Minibinder designs against the mini-circle protein

The target is the mini-circle protein, or possibly one domain of it, and the binder is a helical miniprotein of 84 residues.

Target sequence: MTGIDDTPPAWDERTQLTTFLDYARETARAKCVGVSSENARKVLLPGSPLMTMSGVINHLRWVEYYWFQVIFLGEEDRAPMTEEDPDREMRIAVDFPLTQLLDEYAEQSARYRELVAGNDLDERAVGTIRNGLHVDLRWILLHLTEETARHNGHLDILREMLDGTTGW

Starting binder sequence: GTEEFLDWAERFIEENIGDDDGALAREIKRAYRQARALVRQVKKFEAAGNEEMAKWFRERLAEALAKLRELIPEFRRRKAARRS

Folding the sequences together gives this model.
């Protein structure tokens, strides 16, 4: 984690929020460095068979899609998840090279950085979540930071189980 | 142009859909709200000189407009069928 940290270059709210989210994103990607696609698709937690390293990365990619495109922009939800298979993004992740999953996550993150830079933190989402709520962009950044950091904990455990690599 | 079409679509929704909450009605309202938001995004990024993002939003706007052009006639067709 020496290439980026969570200490922002300035202390305004926007810079702190975006720095923390970027730190969480880079942490997830860094945990996958040196992992082969074969190892990334291994089921290392028998009680949670969809929780593979590939599954977590693809999940993070589609979670950001949901919050920025479906909720914030009001787009039709075209994610692989369905009512019949609500975890499909994690299931299908093992069908792709890990490098492709990581590249798609990074490419999408760069686009969402630009979206965030062009919108006020107080801007309310076009779409709704439970109870008809229109969350604002600030909340989305906080939520994604929390969720990405939680999954970084999963990646830490998975990576250590795989090859003994430790550290966050 | 685009904003004139969306002004028309707004009136269509008010006059023909109202508080209908069926799946087709909800999708028309969703696509309408999305299109309005995308017009704002295109303007913001064009004004900022960020052509890559402006293009990305224009492509999404075109999709939202196409959805409206597909769904509004379908809503009219179903409404007319109920009267016959």
């Amino acid at each position: 984690m020496t290439g980026i940290d969570d200490t922002p270059p300035a202390w305004d709210e926007r810079t702190q929020l975006t720095t923390f989210l970027d730190y969480a994103r880079e942490t997830a990607r860094a945990k996958c460095v040196g992992v082969s696609s074969e190892n990334a698709r291994k089921v290392l937690l028998p009680g949670s068979p969809l929780m593979t390293m590939s599954g977590v990365i693809n999940h993070l990619r589609w979670v950001e899609y949901y919050w920025f495109q479906v909720i914030f922009l009001g787009e039709e939800d075209r994610a692989p998840m369905t009512e019949e298979d609500p975890d499909r993004e994690m299931r299908i992740a093992v069908d792709f090279p890990l490098t492709q999953l990581l590249d798609e996550y990074a490419e999408q993150s760069a686009r969402y950085r630009e979206l965030v830079a062009g919108n006020d933190l107080d801007e309310r989402a076009v779409g709704t979540i439970r109870n008809g709520l229109h969350v604002d962009l600030r909340w989305i950044l906080l939520h994604l930071t929390e969720e990405t950091a939680r999954h970084n904990g999963h990646l830490d455990i998975l990576r250590e189980m795989l090859d003994g690599t430790t550290g966050w | 142009g685009t904003e004139e079409f969306l002004d028309w679509a707004e009136r269509f929704i008010e006059e023909n859909i109202g508080d209908d909450d069926g799946a087709l009605a909800r999708e028309i309202k969703r696509a309408y709200r999305q299109a309005r938001a995308l017009v704002r995004q295109v303007k913001k990024f064009e004004a900022a000189g960020n052509e890559e993002m402006a293009k990305w939003f224009r492509e999404r706007l075109a999709e939202a407009l196409a959805k409206l052009r597909e769904l509004i006639p379908e809503f009219r067709r179903r409404k007319a069928a109920r009267r016959s």

The site on the target spans two stretches of chain. One runs from the helical Gln69, Phe72 and Leu73 into a loop carrying Gly74, Glu75, Glu76 and Arg78. The other runs from the helical Arg111, Tyr112, Glu114, Leu115 and Gly118 into a loop carrying Asn119, Glu123, Arg124 and Val126. The binder faces this surface with its second and third helices. In what follows, residues numbered 67 or lower are the binder's, and all higher numbers are the target's.

Every structure and outcome here is a model's prediction, and none has been checked by experiment. Each design is built on the running best, initially the starting binder, and compared with it.

Design 1 is R33I + F57Y. Arg33, in the binder's second helix, only grazes target Val126, while Phe57, in the third, rests against Leu73 and Leu115. It seems from the prediction that this pair, when placed in the running best, is highly unfavorable to binding, and it is dropped. The model cannot place the variant reliably, so there are no new contacts to read. A tyrosine hydroxyl may be hard to bury beside two leucines, but the loss of a charged surface residue at 33 could also matter.

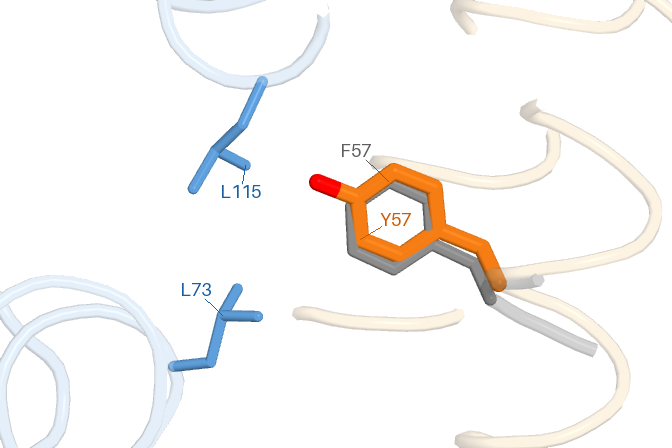
F57Y beside target Leu73 and Leu115, with the old side chain in gray, the new one in orange and the target's residues in blue. Dashes in these pictures mark polar contacts in a single prediction; the description keeps to bonds found in a majority of the models.

Design 2 is E27R + Q41D, both in the second helix. Glu27 sits near the like charge of target Glu76, and Gln41 hydrogen-bonds to Asn119. The pair is likely, relative to the running best, very detrimental to binding the target, and is not kept. No dependable binding mode emerges. Arginine at 27 should in principle relieve a repulsion, which casts suspicion on Asp41: it is shorter than glutamine and brings a charge near the nonpolar Phe72 and Leu73. Neither mutation is tested alone, however.

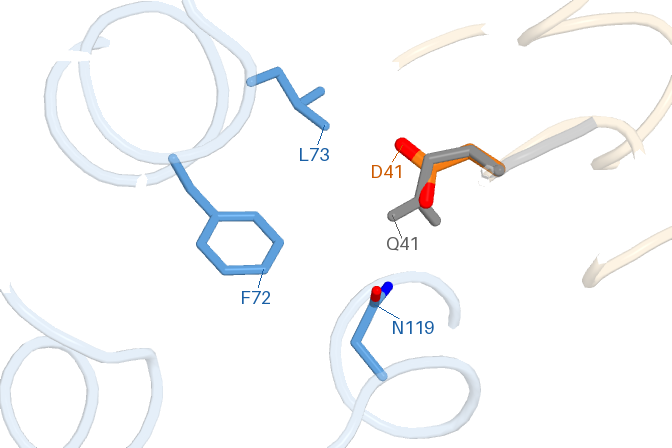
Q41D, with the variant laid onto the earlier design's pose, near target Phe72, Leu73 and Asn119.

Design 3 is R30H + Q41Y. Arg30, in the second helix, hydrogen-bonds to the backbone of target Gly74 and lies against Glu76, while Gln41 bonds to Asn119. The predicted grip of this variant on the target loosens sharply, and the running best stands. Its position on the target is uncertain. Histidine lacks arginine's reach and tyrosine is much bulkier than glutamine, so either hydrogen bond may be lost.

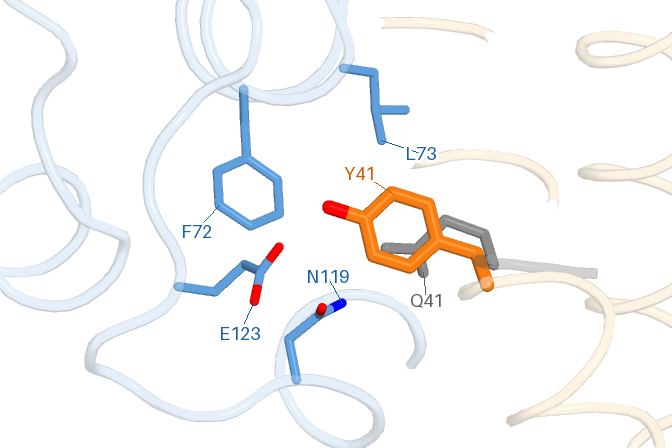
Q41Y with target Phe72, Leu73, Asn119 and Glu123.

Design 4 is Q41H + K44N. Gln41 and Lys44 lie a turn apart on the second helix, and both hydrogen-bond to target Asn119. In the model, the pair appears strongly unfavorable to binding, so it is set aside. No trustworthy complex forms. Both replacements can make hydrogen bonds, but a rigid ring and a short amide may not reach Asn119 as the long, flexible originals do.

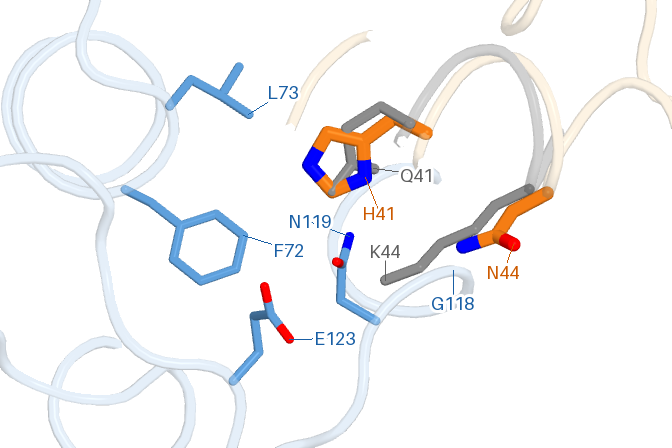
Q41H + K44N with target Phe72, Leu73, Gly118, Asn119 and Glu123.

Design 5 is Q34K + N50Y. Gln34, in the second helix, lies along target Gly74 and Glu75, and Asn50, in the loop between the second and third helices, hydrogen-bonds to Glu114. The pair is predicted to be severely detrimental to binding and is discarded. The model settles on no clear arrangement. Tyrosine could disturb the binder's loop and its bond to Glu114, or lysine could fit poorly against the target's backbone.

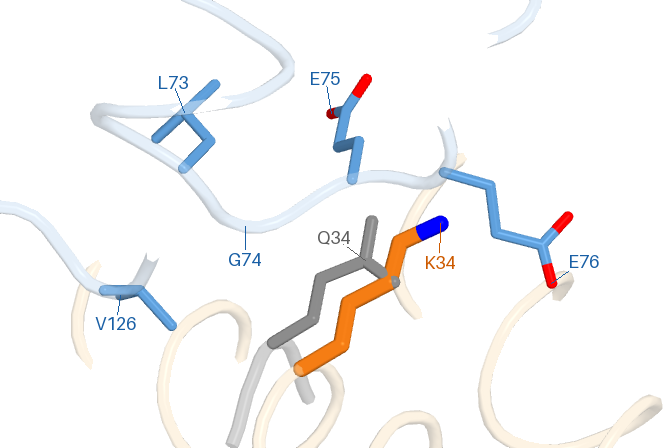
Q34K with target Leu73, Gly74, Glu75, Glu76 and Val126.

Design 6 is M53S. Met53, early in the third helix, lies across target Arg111, Glu114 and Leu115. The variant's computed grip on the target loosens greatly, and Met53 stays. The complex can no longer be modelled with confidence, and this time a single mutation is responsible. Serine is probably too small and polar to cover Leu115 and the carbon stems of its charged neighbors.

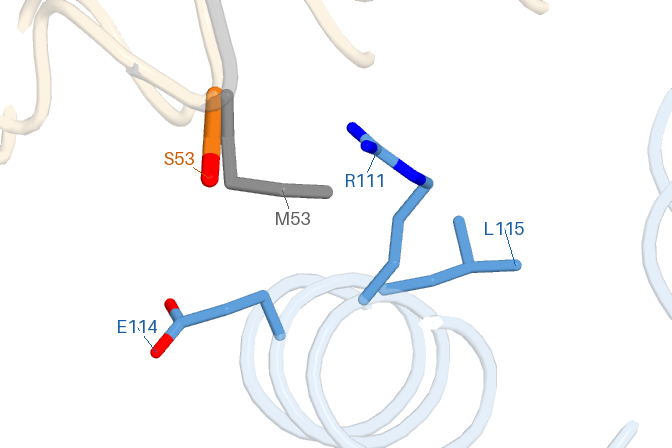
M53S with target Arg111, Glu114 and Leu115.

Design 7 is F45V + W56E. Phe45, late in the second helix, contacts target Glu114 and Gly118, and Trp56, in the third, covers Gln69, Leu73 and Arg111. It seems that this pair is very unfavorable to predicted binding, and it is not carried forward. The variant finds no convincing placement. Removing both aromatic rings plausibly strips away much of the buried surface, and any attraction between Glu56 and Arg111 does not appear to compensate.

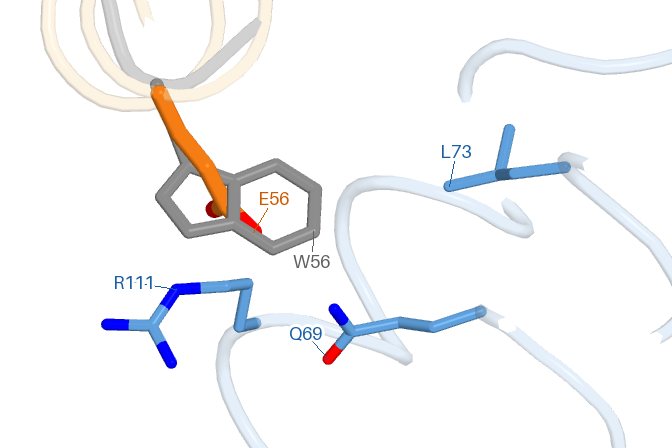
W56E, with the variant laid onto the earlier design's pose, near target Gln69, Leu73 and Arg111.

Design 8 is A37M + F57T. Ala37, midway along the second helix, only brushes target Val126, and Phe57 rests against Leu73 and Leu115. The pair is likely beneficial for binding the target, by the model's estimate, and becomes the running best. Met37 reaches Phe72, Leu73, Glu123 and Val126. Thr57 makes no lasting contact with the target, while the binder's Phe45 now meets Leu115. A reasonable inference is that methionine fills a largely nonpolar recess that alanine leaves empty, although removing the ring at 57 may also help the surfaces settle together.

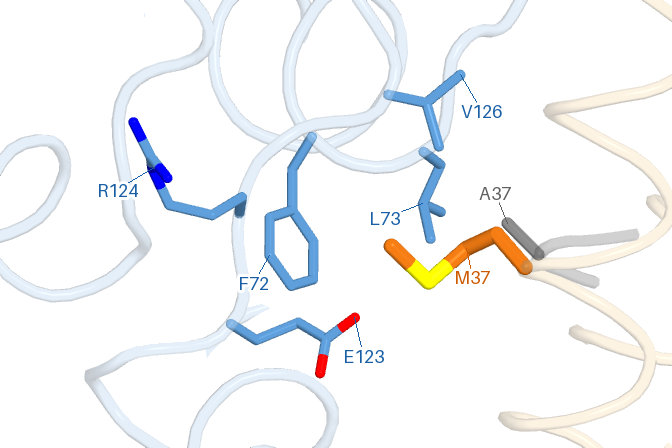
A37M with target Phe72, Leu73, Glu123, Arg124 and Val126.

Design 9 is R30L + Q34E. Arg30 bonds to the backbone of target Gly74 and touches Glu76, and Gln34 lies along Gly74 and Glu75. The modelled grip of this variant neither tightens nor loosens appreciably, so the running best is unchanged. Leu30 only skims Gly74 and Val126. Glu34 keeps glutamine's contacts but places a negative charge near Glu75. A lost hydrogen bond and a new repulsion might be expected to cost something, so the contacts do not explain the result. It does suggest that Arg30 is dispensable in this background.

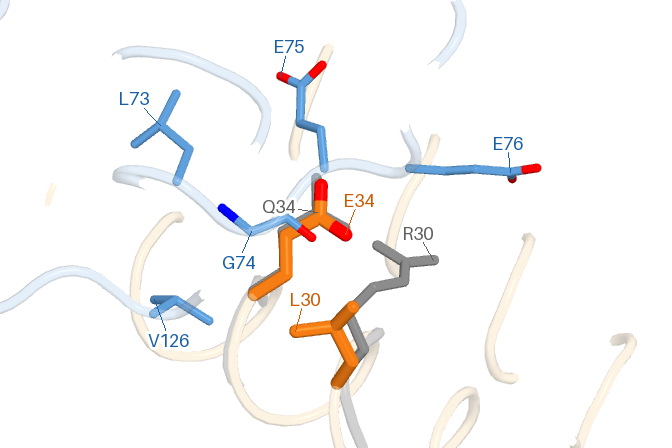
R30L + Q34E with target Leu73, Gly74, Glu75, Glu76 and Val126.

Design 10 is M53N, again replacing the methionine that spans target Arg111, Glu114 and Leu115. In the running best, this mutation is predicted to be highly unfavorable to binding, and it is rejected. Asn53 touches only Glu114. Elsewhere Lys44 loses its bond to Asn119, Arg30 leaves Glu76 and Gln34 leaves Gly74, and the new contacts of Arg33 with Val126, Gln34 with Leu73 and Lys44 with Gly118 evidently do not make up the difference. Taken with M53S, this suggests that position 53 needs a long nonpolar side chain to seat the binder on Leu115.

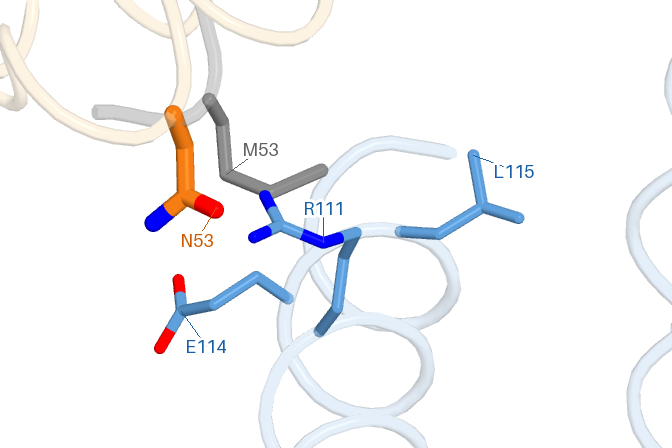
M53N with target Arg111, Glu114 and Leu115.

Design 11 is M37F. Met37 occupies the recess formed by target Phe72, Leu73, Glu123 and Val126. M37F is likely, relative to the running best, neutral for binding the target, and methionine is retained. Phe37 touches the same residues, while Arg30 trades its contact with Glu76 for hydrogen bonds to the backbone of Val70 and Glu75. The recess appears to accept either a flexible chain or a ring, so nonpolar bulk may matter more than exact shape.

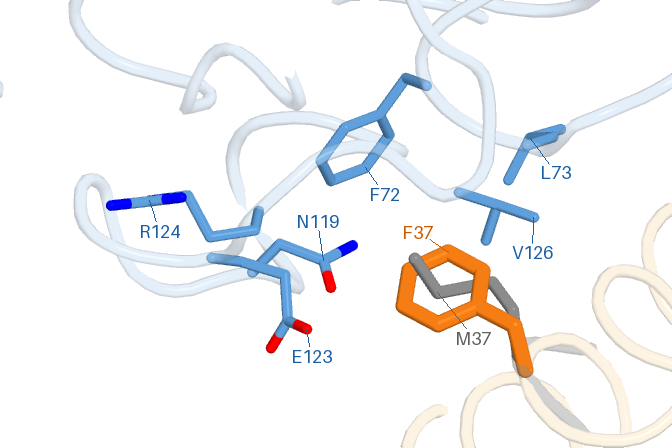
M37F with target Phe72, Leu73, Asn119, Glu123, Arg124 and Val126.

Design 12 is Q34H. Gln34 lies along target Gly74 and Glu75 without hydrogen-bonding to them. The predicted grip of the Q34H variant tightens, making it the running best. His34 keeps those contacts, adds one with Leu73, and hydrogen-bonds to the backbone of Leu73 and Glu75. Gln41 also comes against Leu73, while Phe45 leaves Gly118. The gain belongs to this one mutation, probably because the ring holds its polar atoms where the target's backbone is exposed at the end of a helix.

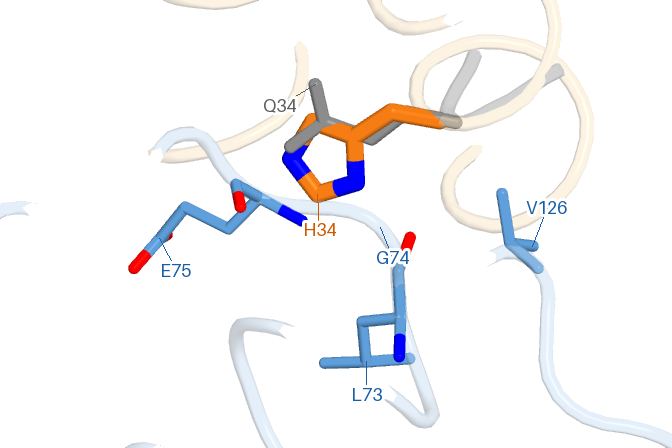
Q34H with target Leu73, Gly74, Glu75 and Val126.

Design 13 is H34N + T57L. His34 bonds to the backbone of target Leu73 and Glu75 and lies against Gly74, whereas Thr57 has no regular partner on the target. It seems that this pair, when placed in the running best, is favorable to computed binding, and both mutations are carried forward. Asn34 keeps the bond to Leu73 and still lies along Gly74 and Glu75. The binder's Leu38 gains contact with Leu73 as Trp56 loses it, and Phe45 returns to Gly118. Leu57 itself stays off the target, but leucine suits a helix better than threonine and may firm up the binder. The benefit cannot be assigned to either mutation alone.

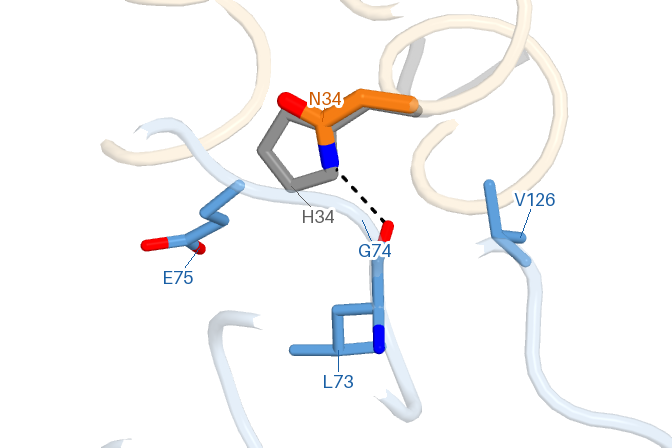
H34N with target Leu73, Gly74, Glu75 and Val126.

Design 14 is A9V + N34Q. Ala9, in the first helix, makes no consistent contact with the target, and Asn34 bonds to the backbone of target Leu73. The pair is expected to be detrimental to binding, and the running best holds. Val9 also stays clear of the target. Gln34 keeps Gly74 and Glu75 but loses the hydrogen bond, while Lys44 gains a salt bridge with Glu123 and Trp56 regains Leu73. Glutamine's extra carbon may carry its amide past the backbone, consistent with its failure to bond there in the starting binder. An effect of Val9 on the fold remains possible.

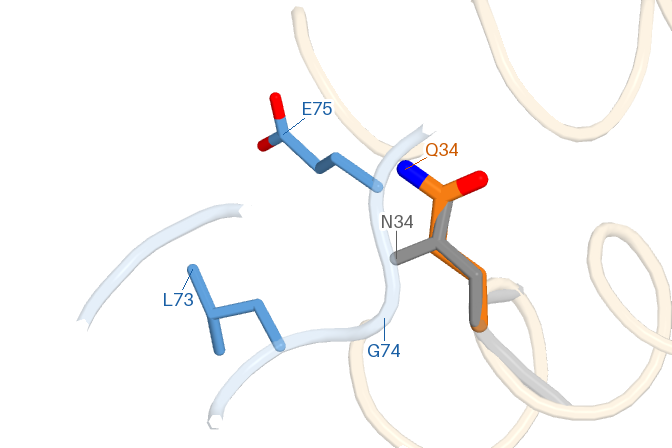
N34Q with target Leu73, Gly74 and Glu75.

Design 15 is N34K + F45R. Asn34 bonds to the backbone of target Leu73, and Phe45 covers Glu114, Leu115 and Gly118. In the model, this variant's grip on the target loosens drastically, and neither mutation is kept. Lys34 trades the backbone bond for a salt bridge with Glu75. Arg45 hydrogen-bonds to the backbone of Glu114 and Leu115 and still touches Gly118. Met37, Leu38 and Gln41 all come away from Leu73, although Trp56 regains it, Met37 meets Glu123 and Arg30 closes on Gly74. The new polar contacts probably cannot repay the lost nonpolar burial around Leu73 and Leu115.

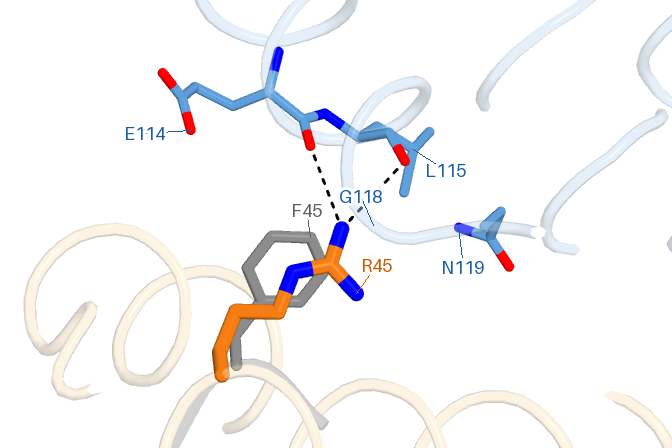
F45R with target Glu114, Leu115, Gly118 and Asn119.

The best design overall is design 13, which differs from the start by Q34N + A37M + F57L. Its interface is modelled with confidence, and it is predicted to bind far better than the starting binder.

Final binder sequence: GTEEFLDWAERFIEENIGDDDGALAREIKRAYRNARMLVRQVKKFEAAGNEEMAKWLRERLAEALAKLRELIPEFRRRKAARRS

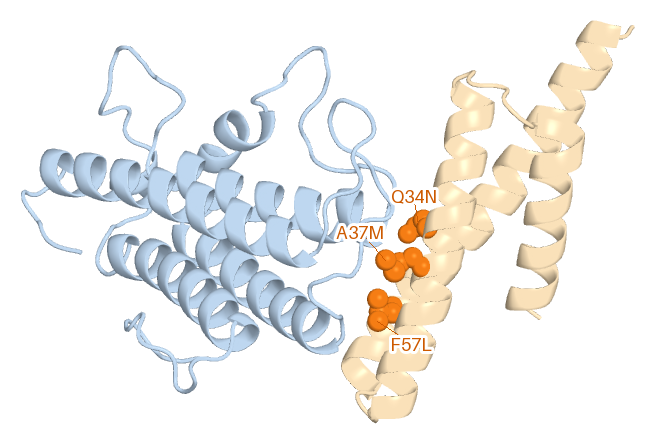
The whole final complex, with the target in pale blue, the binder in pale orange and the side chains that differ from the start as orange spheres.

The predictions favor a binder that covers the target's nonpolar patch of Phe72, Leu73, Leu115 and Val126. The clearest requirement is a long hydrophobic side chain at binder position 53, since serine and asparagine each cause a large predicted loss. Position 37 does about equally well with methionine or phenylalanine, and Leu38 adds cover on Leu73. Phe45 and Trp56 are best left aromatic, though they are only ever changed alongside other mutations. Position 57 need not touch the target, and holds leucine in the best design.

Around that patch, the predictions favor a compact hydrogen-bonding side chain at 34, histidine or asparagine, that meets the backbone of target Leu73. They also support keeping Gln41 and Lys44 on Asn119 and Asn50 on Glu114, again on the evidence of paired mutations. The final design has salt bridges from binder Arg40, Arg60, Glu63 and Lys67 to target Glu123, Glu75, Arg78 and Glu76 respectively, but their individual worth is unexplored, as is the cost of the like charges remaining between Glu27 and Glu76 and between Arg60 and Arg78. The changes to avoid, on these predictions, are small polar residues at 53, smaller or charged replacements for the rings at 45 and 56, and new charge pairs that come at the expense of close contact with target Leu73 and Leu115.